Scientist: Which surface of the target does this antibody Fv cover?

Colleague: It covers an acidic helix near the N-terminus, plus nearby strands and loops, of a putative pyridoxamine 5'-phosphate oxidase domain-containing protein from Actinomycetota. All structures and binding outcomes here are computed predictions, not assay measurements.

Scientist: The target sequence is: MSVPVDIDNLDNALDEYGLSAFLVSTGDDGHPHITHVSLSICSDGLLCDIGRKTSRNASSRPSAAMFWPPIKFGGHSLIVDGVVSVAEKPEGGFQGVFKPKSAILHRSNPPSEEPTQENCSNDCRPISAKKV

The starting antibody, numbered sequentially along each chain, is: VH: EVQLVQSGAEVKKPGSSVKVSCKASGYGLSGAEISWVRQAPGQGLEWMGVIGPLFGFINYAQKFQGRVTITADESTSTAYMELSSLRSEDTAVYYCARRDLFSKIKPPYWGQGTLVTVSS VL: NFMLTQPHSVSESPGKTVTISCTRSSGRISKYLLQWYQQRPGSAPTTVIYEGDKRPSGVPDRFSGSIDSSSNSASLTISGLKTEDEADYYCQSLSLSESIYVFGGGTKLTVL

Structure prediction before any mutation:
Amino acid sequence: MSVPVDIDNLDNALDEYGLSAFLVSTGDDGHPHITHVSLSICSDGLLCDIGRKTSRNASSRPSAAMFWPPIKFGGHSLIVDGVVSVAEKPEGGFQGVFKPKSAILHRSNPPSEEPTQENCSNDCRPISAKKV
Amino acid sequence: EVQLVQSGAEVKKPGSSVKVSCKASGYGLSGAEISWVRQAPGQGLEWMGVIGPLFGFINYAQKFQGRVTITADESTSTAYMELSSLRSEDTAVYYCARRDLFSKIKPPYWGQGTLVTVSS
Amino acid sequence: NFMLTQPHSVSESPGKTVTISCTRSSGRISKYLLQWYQQRPGSAPTTVIYEGDKRPSGVPDRFSGSIDSSSNSASLTISGLKTEDEADYYCQSLSLSESIYVFGGGTKLTVL
């Protein structure tokens, strides 16, 4: 279940979700690359130190996503799509500024009072004789 | 201790330009965001624009768009604000204010201010 | 684009408590880019609260900040008022979508 978040209210959403997130970039082969980042809010977006692979990915393919997990069990994730600008720091290493374009709150299931184990045991039965 | 030291007071004629400097003593501008703010006599604080930590991002308040230019020189740890086509209404104290973004989160801090007087 | 509205002036006696409000006109108020500045006459502003409720080193603990989501406002509270607290006070926030900073109109605090 997805609820749109107005970008004008993103900084308010971060009051709850905090300044630690996962940044998702796209590699040369199309494979997503996910890293944990610490954020500062500045006038041009969400600033973070980034690694070499994220820097290369964003320089070639600036489209990216940021993900905050639910604060508590059964809550919503915050998911933000945007673009990353990259610069090399004078002392070495890379900085990225993530400019948000759209945001949602997402929850796959309603909150549950009891977790169930029903679960994977039916879905986890062995795949017979195929190479796994 | 870290300080922002601004250039001295200036007296300007209408139609001219002024360039105010803001030097960070003790360390450079990398990882900082520098805003320029002015205050006319007896008035409140008015944000003019910002240069971001990557120096590739600059934004201005709509009121000053086309008249203000903000720049930074990392080699001298100095930011500049230039205001052109001066009018008497531009008489104000001009401040720079700094946010450090990448080290431990720190409060914004301000330069001492630069009085610019525009008179004929 | 939003505005930050503050009372024009407040006054209170030494030793008492005052609260200065800062109400955001549109969009939801947030803490990480909400600052409070003190400006004494003839002086540059100084930060007394940053990120909504944090005090810089050297600011007395009688200064505090808070956010009230229901009124869409921030508050600066000064307890144990002293005559040296007489100053103008400004709130500031960022419009992330427009990449601009917004100041409140300022509040003159008088300690009588």
């Amino acid at each position: 279940m997805s609820v749109p978040v107005d970008i004008d209210n993103l900084d308010n959403a971060l009051d709850e979700y905090g300044l630690s997130a996962f940044l998702v970039s796209t590699g040369d082969d199309g494979h997503p690359h996910i890293t944990h980042v610490s954020l500062s809010i500045c006038s041009d977006g969400l600033l973070c130190d980034i690694g070499r692979k994220t820097s290369r990915n964003a320089s070639s393919r600036p489209s990216a996503a940021m993900f905050w997990p639910p604060i508590k069990f059964g809550g919503h994730s915050l998911i933000v799509d945007g673009v990353v600008s990259v610069a090399e720091k004078p002392e070495g290493g890379f900085q990225g500024v993530f400019k948000p374009k759209s945001a949602i709150l997402h929850r796959s299931n309603p909150p549950s009072e009891e977790p169930t184990q029903e679960n994977c045991s039916n879905d986890c039965r062995p795949i017979s004789a195929k190479k796994v | 201790e870290v300080q922002l030291v601004q250039s001295g007071a200036e007296v300007k004629k209408p139609g001219s330009s002024v360039k105010v400097s803001c030097k960070a003593s003790g360390y450079g501008l990398s990882g900082a965001e520098i805003s320029w703010v002015r205050q006319a006599p007896g008035q409140g604080l008015e944000w003019m624009g910002v240069i971001g930590p990557l120096f590739g991002f600059i934004n201005y308040a709509q009121k000053f768009q086309g008249r203000v230019t903000i720049t930074a020189d990392e080699s001298t740890s100095t930011a500049y604000m230039e205001l052109s086509s001066l009018r008497s209404e531009d008489t104000a104290v001009y401040y720079c204010a700094r946010r450090d973004l990448f080290s431990k989160i720190k409060p914004p801090y301000w330069g001492q201010g630069t009085l610019v007087t525009v008179s004929s | 684009n939003f505005m930050l509205t503050q009372p024009h002036s407040v006054s209170e006696s030494p030793g008492k408590t005052v609260t200065i409000s800062c109400t955001r006109s549109s969009g939801r108020i947030s803490k990480y880019l909400l600052q409070w500045y003190q400006q004494r006459p003839g002086s540059a502003p100084t930060t007394v609260i940053y990120e909504g409720d944090k005090r810089p080193s050297g600011v007395p603990d009688r200064f505090s900040g808070s956010i009230d989501s229901s009124s869409n406002s921030a508050s600066l509270t000064i307890s144990g008022l002293k005559t040296e607290d007489e100053a103008d006070y400004y709130c500031q926030s960022l419009s992330l979508s427009e990449s601009i900073y917004v100041f409140g109109g300022g509040t003159k605090l008088t300690v009588l």

The first round is heavy-chain S30V, at a serine that grazes target P90. What happens?

Colleague: It is predicted to weaken binding and is dropped. Valine finds no lasting contact, so this edge may prefer a small polar residue.

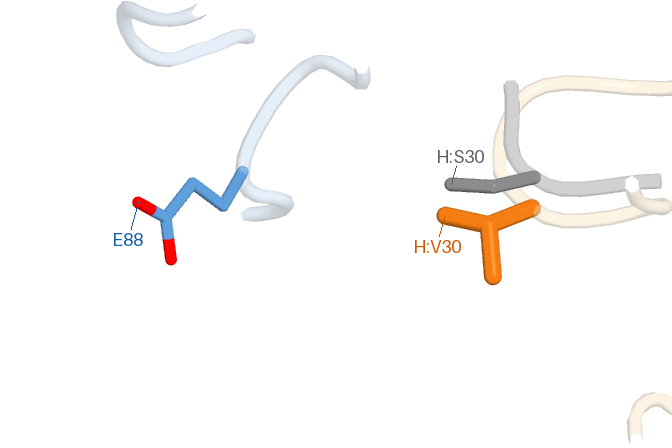
Heavy-chain S30V near target E88, with the old binder overlaid on the new pose, the old side chain gray, the new orange and target residues blue. In every panel, a dashed line is a polar contact in that particular model; the text follows the consensus of the predictions, so the two can differ.

Scientist: What about heavy-chain F102N, where phenylalanine rests against target Q95?

Colleague: That is predicted to strengthen binding and becomes the current lead. Asparagine hydrogen-bonds to Q95, whose amide probably suits a polar partner better than a ring.

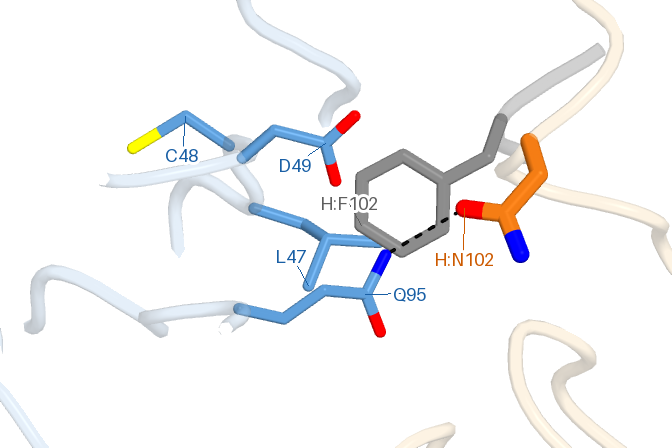
Heavy-chain F102N with target L47, D49 and Q95.

Scientist: Light-chain L94 touches target S43. How does L94F compare with the current lead?

Colleague: It is expected to be a weaker binder. The ring also reaches target I41, but light-chain R28 loses hydrogen bonds to target N9 and N12. The bulk may shift the light chain along the helix.

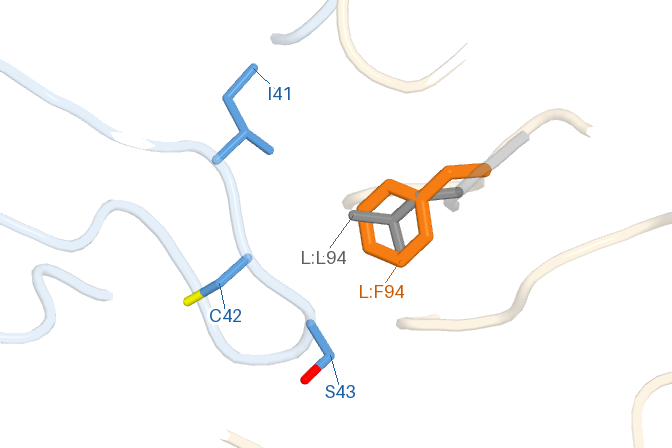
Light-chain L94F with target I41, C42 and S43.

Scientist: Light-chain K31 lies against target D15 and hydrogen-bonds to it through its backbone. What does K31L do?

Colleague: It is predicted to be harmless but no better, so lysine stays. The backbone bond survives, suggesting that the positive charge is dispensable.

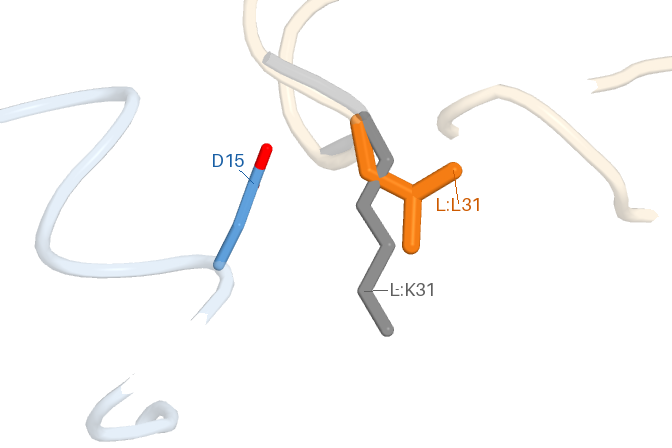
Light-chain K31L with target D15.

Scientist: Next come heavy-chain E33D and P53S together. The glutamate touches target C42 and hydrogen-bonds to S43, while the proline sits against target C42 and L47.

Colleague: The pair is predicted to be very harmful. Aspartate keeps the S43 bonds but leaves C42, serine makes no stable contact, and heavy-chain N102 loses its bond to target Q95. Poorer packing is a plausible cause, though neither mutation can be blamed alone.

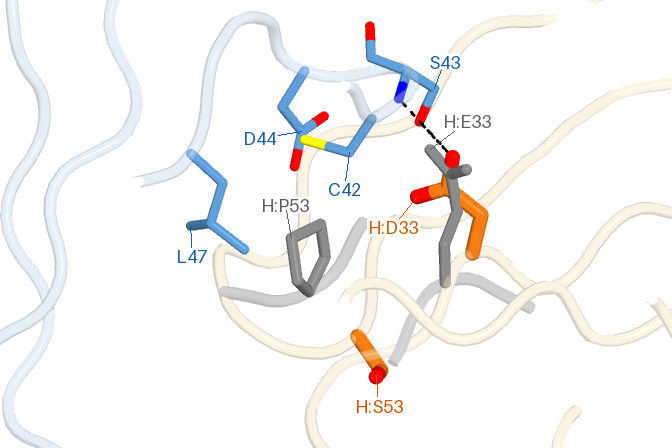
Heavy-chain E33D and P53S with target C42, S43 and L47.

Scientist: Back at the light-chain lysine beside target D15, what about K31Y?

Colleague: Binding is predicted to weaken. Tyrosine keeps the D15 contacts, while light-chain S30 loses a hydrogen bond to target D11. Leucine loses that bond too, but with replacements that the larger ring may prevent.

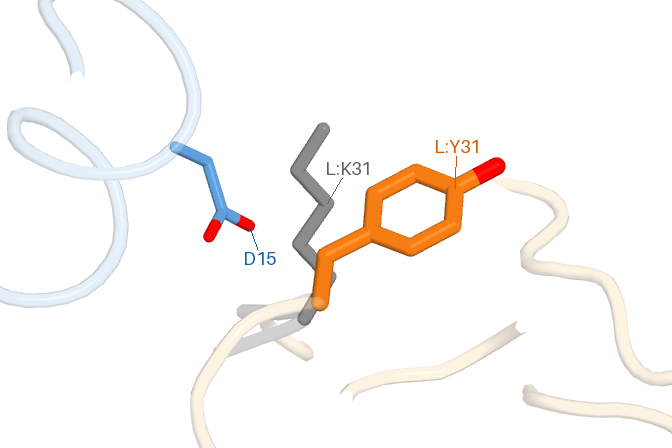
Light-chain K31Y with target D15.

Scientist: Heavy-chain V50 only brushes target S43. How does V50Y fare?

Colleague: It is expected to be a much weaker binder, although tyrosine meets S43 and hydrogen-bonds to target D44. Those contacts don't explain the result; the long ring may crowd this loop.

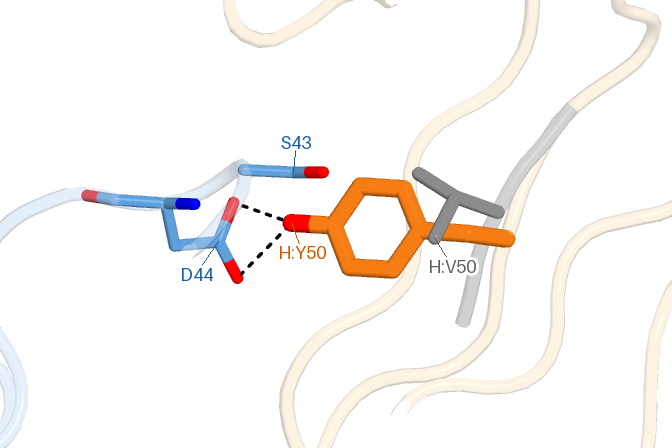
Heavy-chain V50Y with target S43 and D44.

Scientist: And light-chain L33D, replacing a leucine that leans on target I41?

Colleague: It is predicted to be helpful and joins heavy-chain F102N in the current lead. Aspartate sits against target D11, a like charge, and light-chain R24 loses its salt bridge to D11. Heavy-chain L54 gains contact with target S85, but the benefit has no clear explanation.

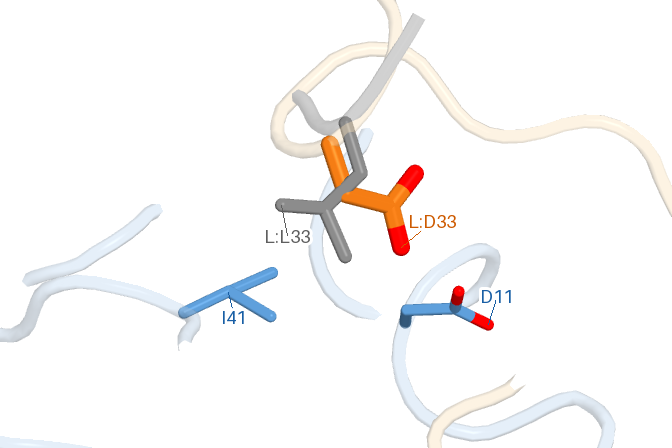
Light-chain L33D with target D11 and I41.

Scientist: Light-chain I29 makes a backbone hydrogen bond to target N12. What follows from I29H?

Colleague: Predicted binding is about the same, so isoleucine stays. Histidine makes the same bond, which presumably depends little on the side chain.

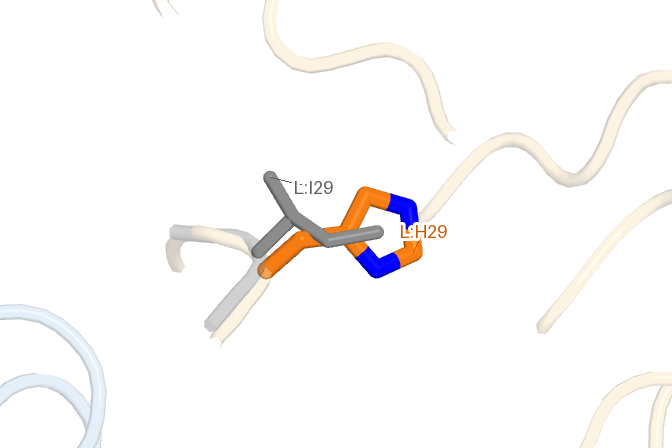
Light-chain I29H, with no target residue close enough to draw.

Scientist: Heavy-chain V50 now rests on target S43. What about V50H?

Colleague: It is predicted to be neutral and is not kept. Histidine hydrogen-bonds to target D44, while heavy-chain E33 loses its S43 bonds and sits near the negative D44. Gain and loss may cancel.

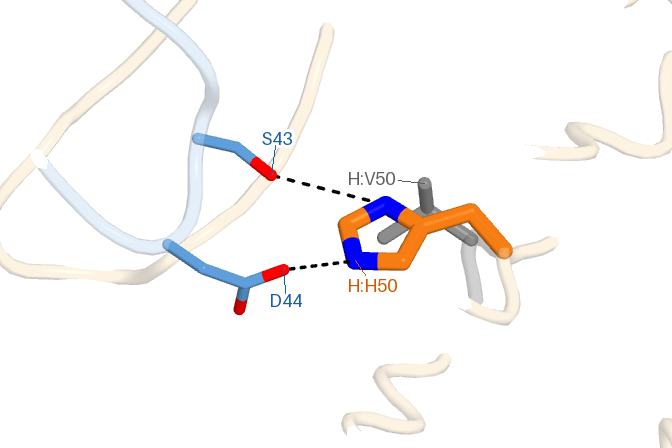
Heavy-chain V50H with target S43 and D44.

Scientist: Heavy-chain F57 covers target S43 and D44. How does F57N do?

Colleague: The swap is predicted to be harmless, leaving the current lead unchanged. Asparagine still touches D44, so the ring seems unnecessary.

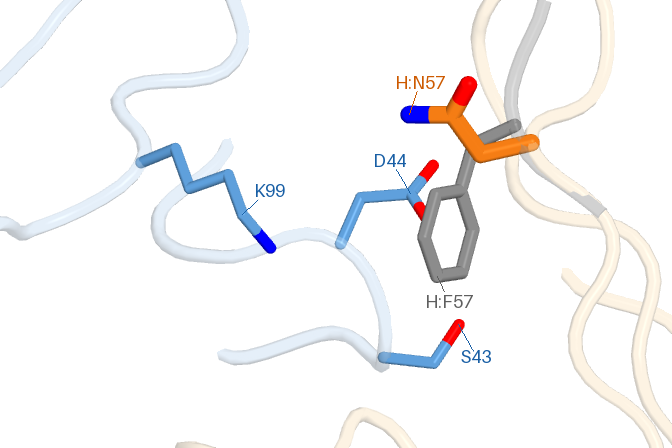
Heavy-chain F57N with target S43, D44 and K99.

Scientist: This round pairs heavy-chain G52I with light-chain Y32R. The glycine has no regular partner, and the tyrosine lies across target L14, D15, L19 and I41.

Colleague: Together they are predicted to strengthen binding, and both enter the current lead. Arginine keeps those contacts, adding a salt bridge to D15 and a hydrogen bond to the L14 backbone. Isoleucine reaches target C42, and heavy-chain F55 settles onto target L47, S85 and V86 as heavy-chain P53 lets go of C42 and L47. Charge pairing, hydrophobic packing or both could be responsible.

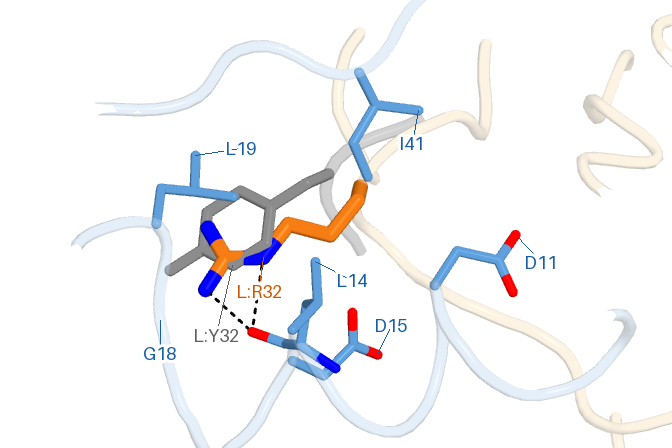
Light-chain Y32R with target L14, D15, L19 and I41.

Scientist: What of heavy-chain E33S? Glutamate hydrogen-bonds to the backbone and side chain of target S43.

Colleague: That is predicted to be harmful. Serine hardly reaches S43, and heavy-chain R99 loses its bond to target I41. Serine is probably too short to hold the loop.

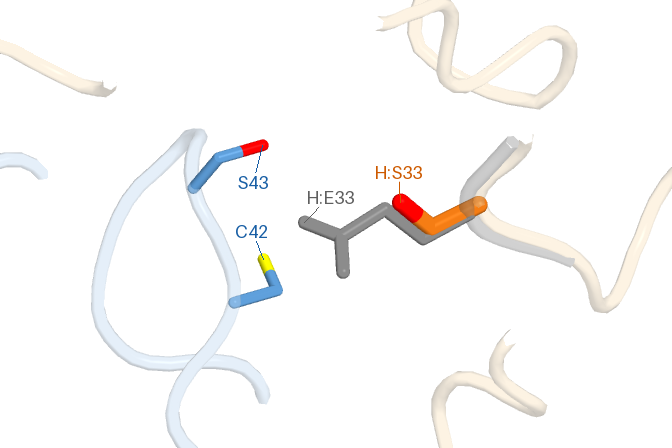
Heavy-chain E33S with target C42 and S43.

Scientist: Now take heavy-chain R99L with light-chain D33L. The arginine hydrogen-bonds to the backbone of target I41, and the aspartate sits near target D11.

Colleague: This variant is expected to be a weaker binder. The light-chain leucine touches D11 and I41, and the light-chain R24 salt bridge returns. However, the heavy-chain leucine finds no partner, and heavy-chain L101 and N102 lose contacts. That loop may loosen, but the pair also undoes an earlier favorable mutation, so the causes cannot be separated.

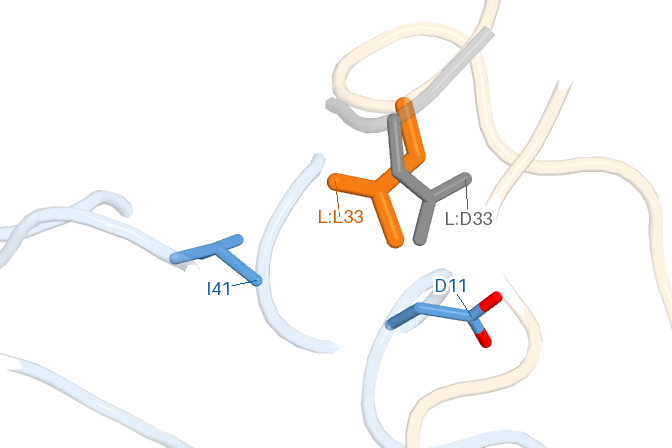
Light-chain D33L with target D11 and I41.

Scientist: What does heavy-chain F57H do to the ring over target S43 and D44?

Colleague: Little change in binding is predicted, so phenylalanine stays. Histidine hydrogen-bonds to target D44 and S85, perhaps merely replacing bonds to water.

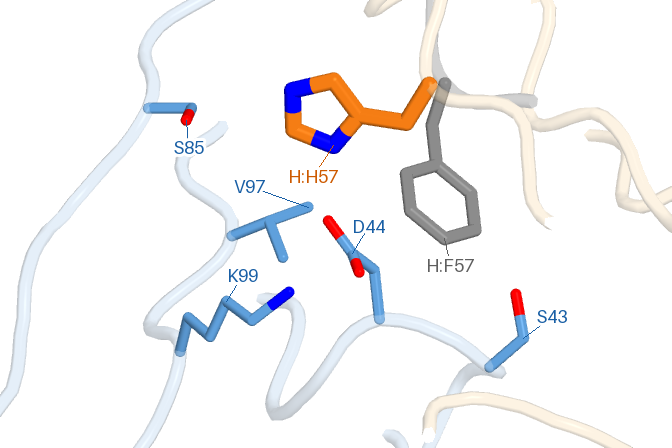
Heavy-chain F57H with target S43, D44 and S85.

Scientist: Heavy-chain I52 presses on target C42. How about I52P?

Colleague: It is predicted to weaken binding. Proline touches target D44 instead, and heavy-chain F55 comes away from target L47, S85 and V86, possibly because proline reshapes the antibody loop.

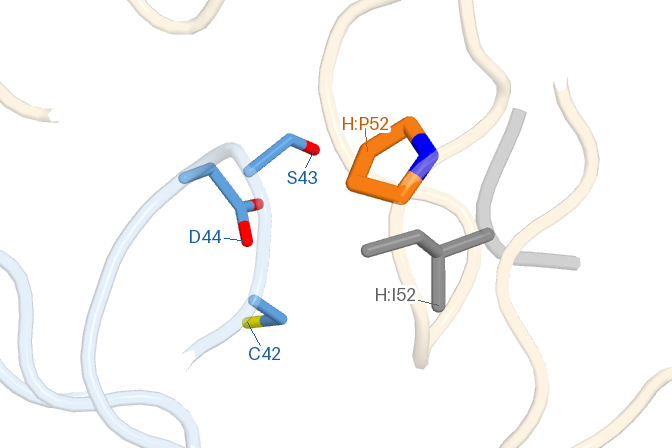
Heavy-chain I52P with target C42, S43 and D44.

Scientist: And heavy-chain I52S, at that same contact with target C42?

Colleague: This too is predicted to be harmful. Serine holds no lasting contact, which suggests that the position needs a larger hydrophobic side chain.

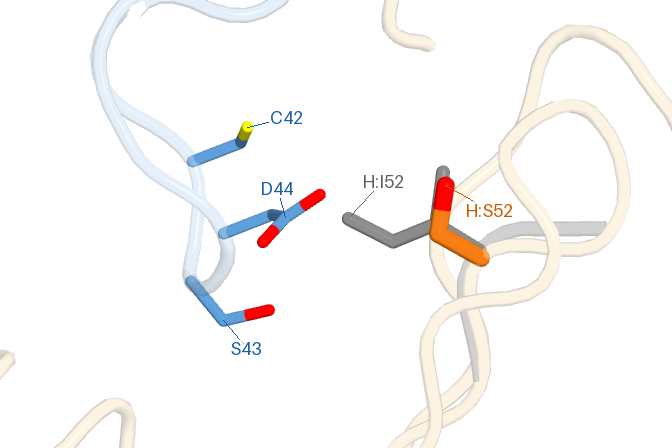
Heavy-chain I52S with target C42, S43 and D44.

Scientist: Which design comes out best overall?

Colleague: The one carrying heavy-chain G52I and F102N with light-chain Y32R and L33D. It is expected to be a far stronger binder than the start, and its sequence is: VH: EVQLVQSGAEVKKPGSSVKVSCKASGYGLSGAEISWVRQAPGQGLEWMGVIIPLFGFINYAQKFQGRVTITADESTSTAYMELSSLRSEDTAVYYCARRDLNSKIKPPYWGQGTLVTVSS VL: NFMLTQPHSVSESPGKTVTISCTRSSGRISKRDLQWYQQRPGSAPTTVIYEGDKRPSGVPDRFSGSIDSSSNSASLTISGLKTEDEADYYCQSLSLSESIYVFGGGTKLTVL

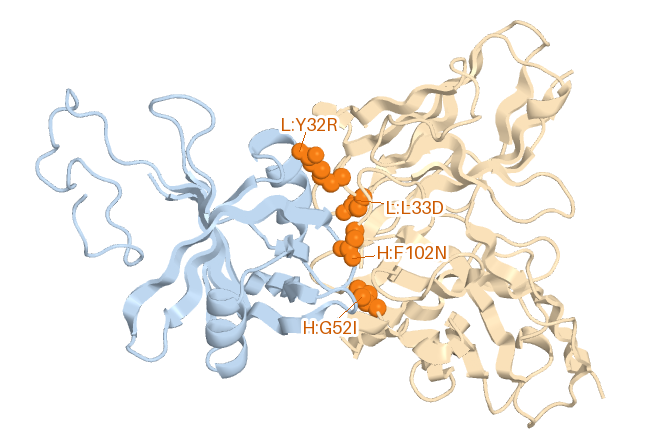
The whole final complex, with the target pale blue, the binder pale orange and side chains that differ from the start as orange spheres.

Scientist: So what does this target want from a binder?

Colleague: On the target's strands and the loop beside them, the predictions favor hydrophobic packing around C42 and L47, supplied by heavy-chain I52, F55 and L101. Around that they favor polar side chains that reach their partners: heavy-chain E33 for target S43, heavy-chain N102 for target Q95, and probably heavy-chain R99 for the target I41 backbone.

Along the helix, light-chain residues 28 to 31 supply hydrogen bonds, largely through their backbone. Light-chain R32 complements target D15, though its own contribution is never isolated, and aspartate is favored over leucine at light-chain 33 for unclear reasons.

The predictions disfavor large aromatic rings at heavy-chain 50 and light-chain 31 and 94, serine at heavy-chain 33 or 52, proline at heavy-chain 52, valine at heavy-chain 30, and the heavy-chain E33D and P53S pair. Heavy-chain 57 and light-chain 29 tolerate the substitutions tried, and an added hydrogen bond does not by itself mean stronger predicted binding.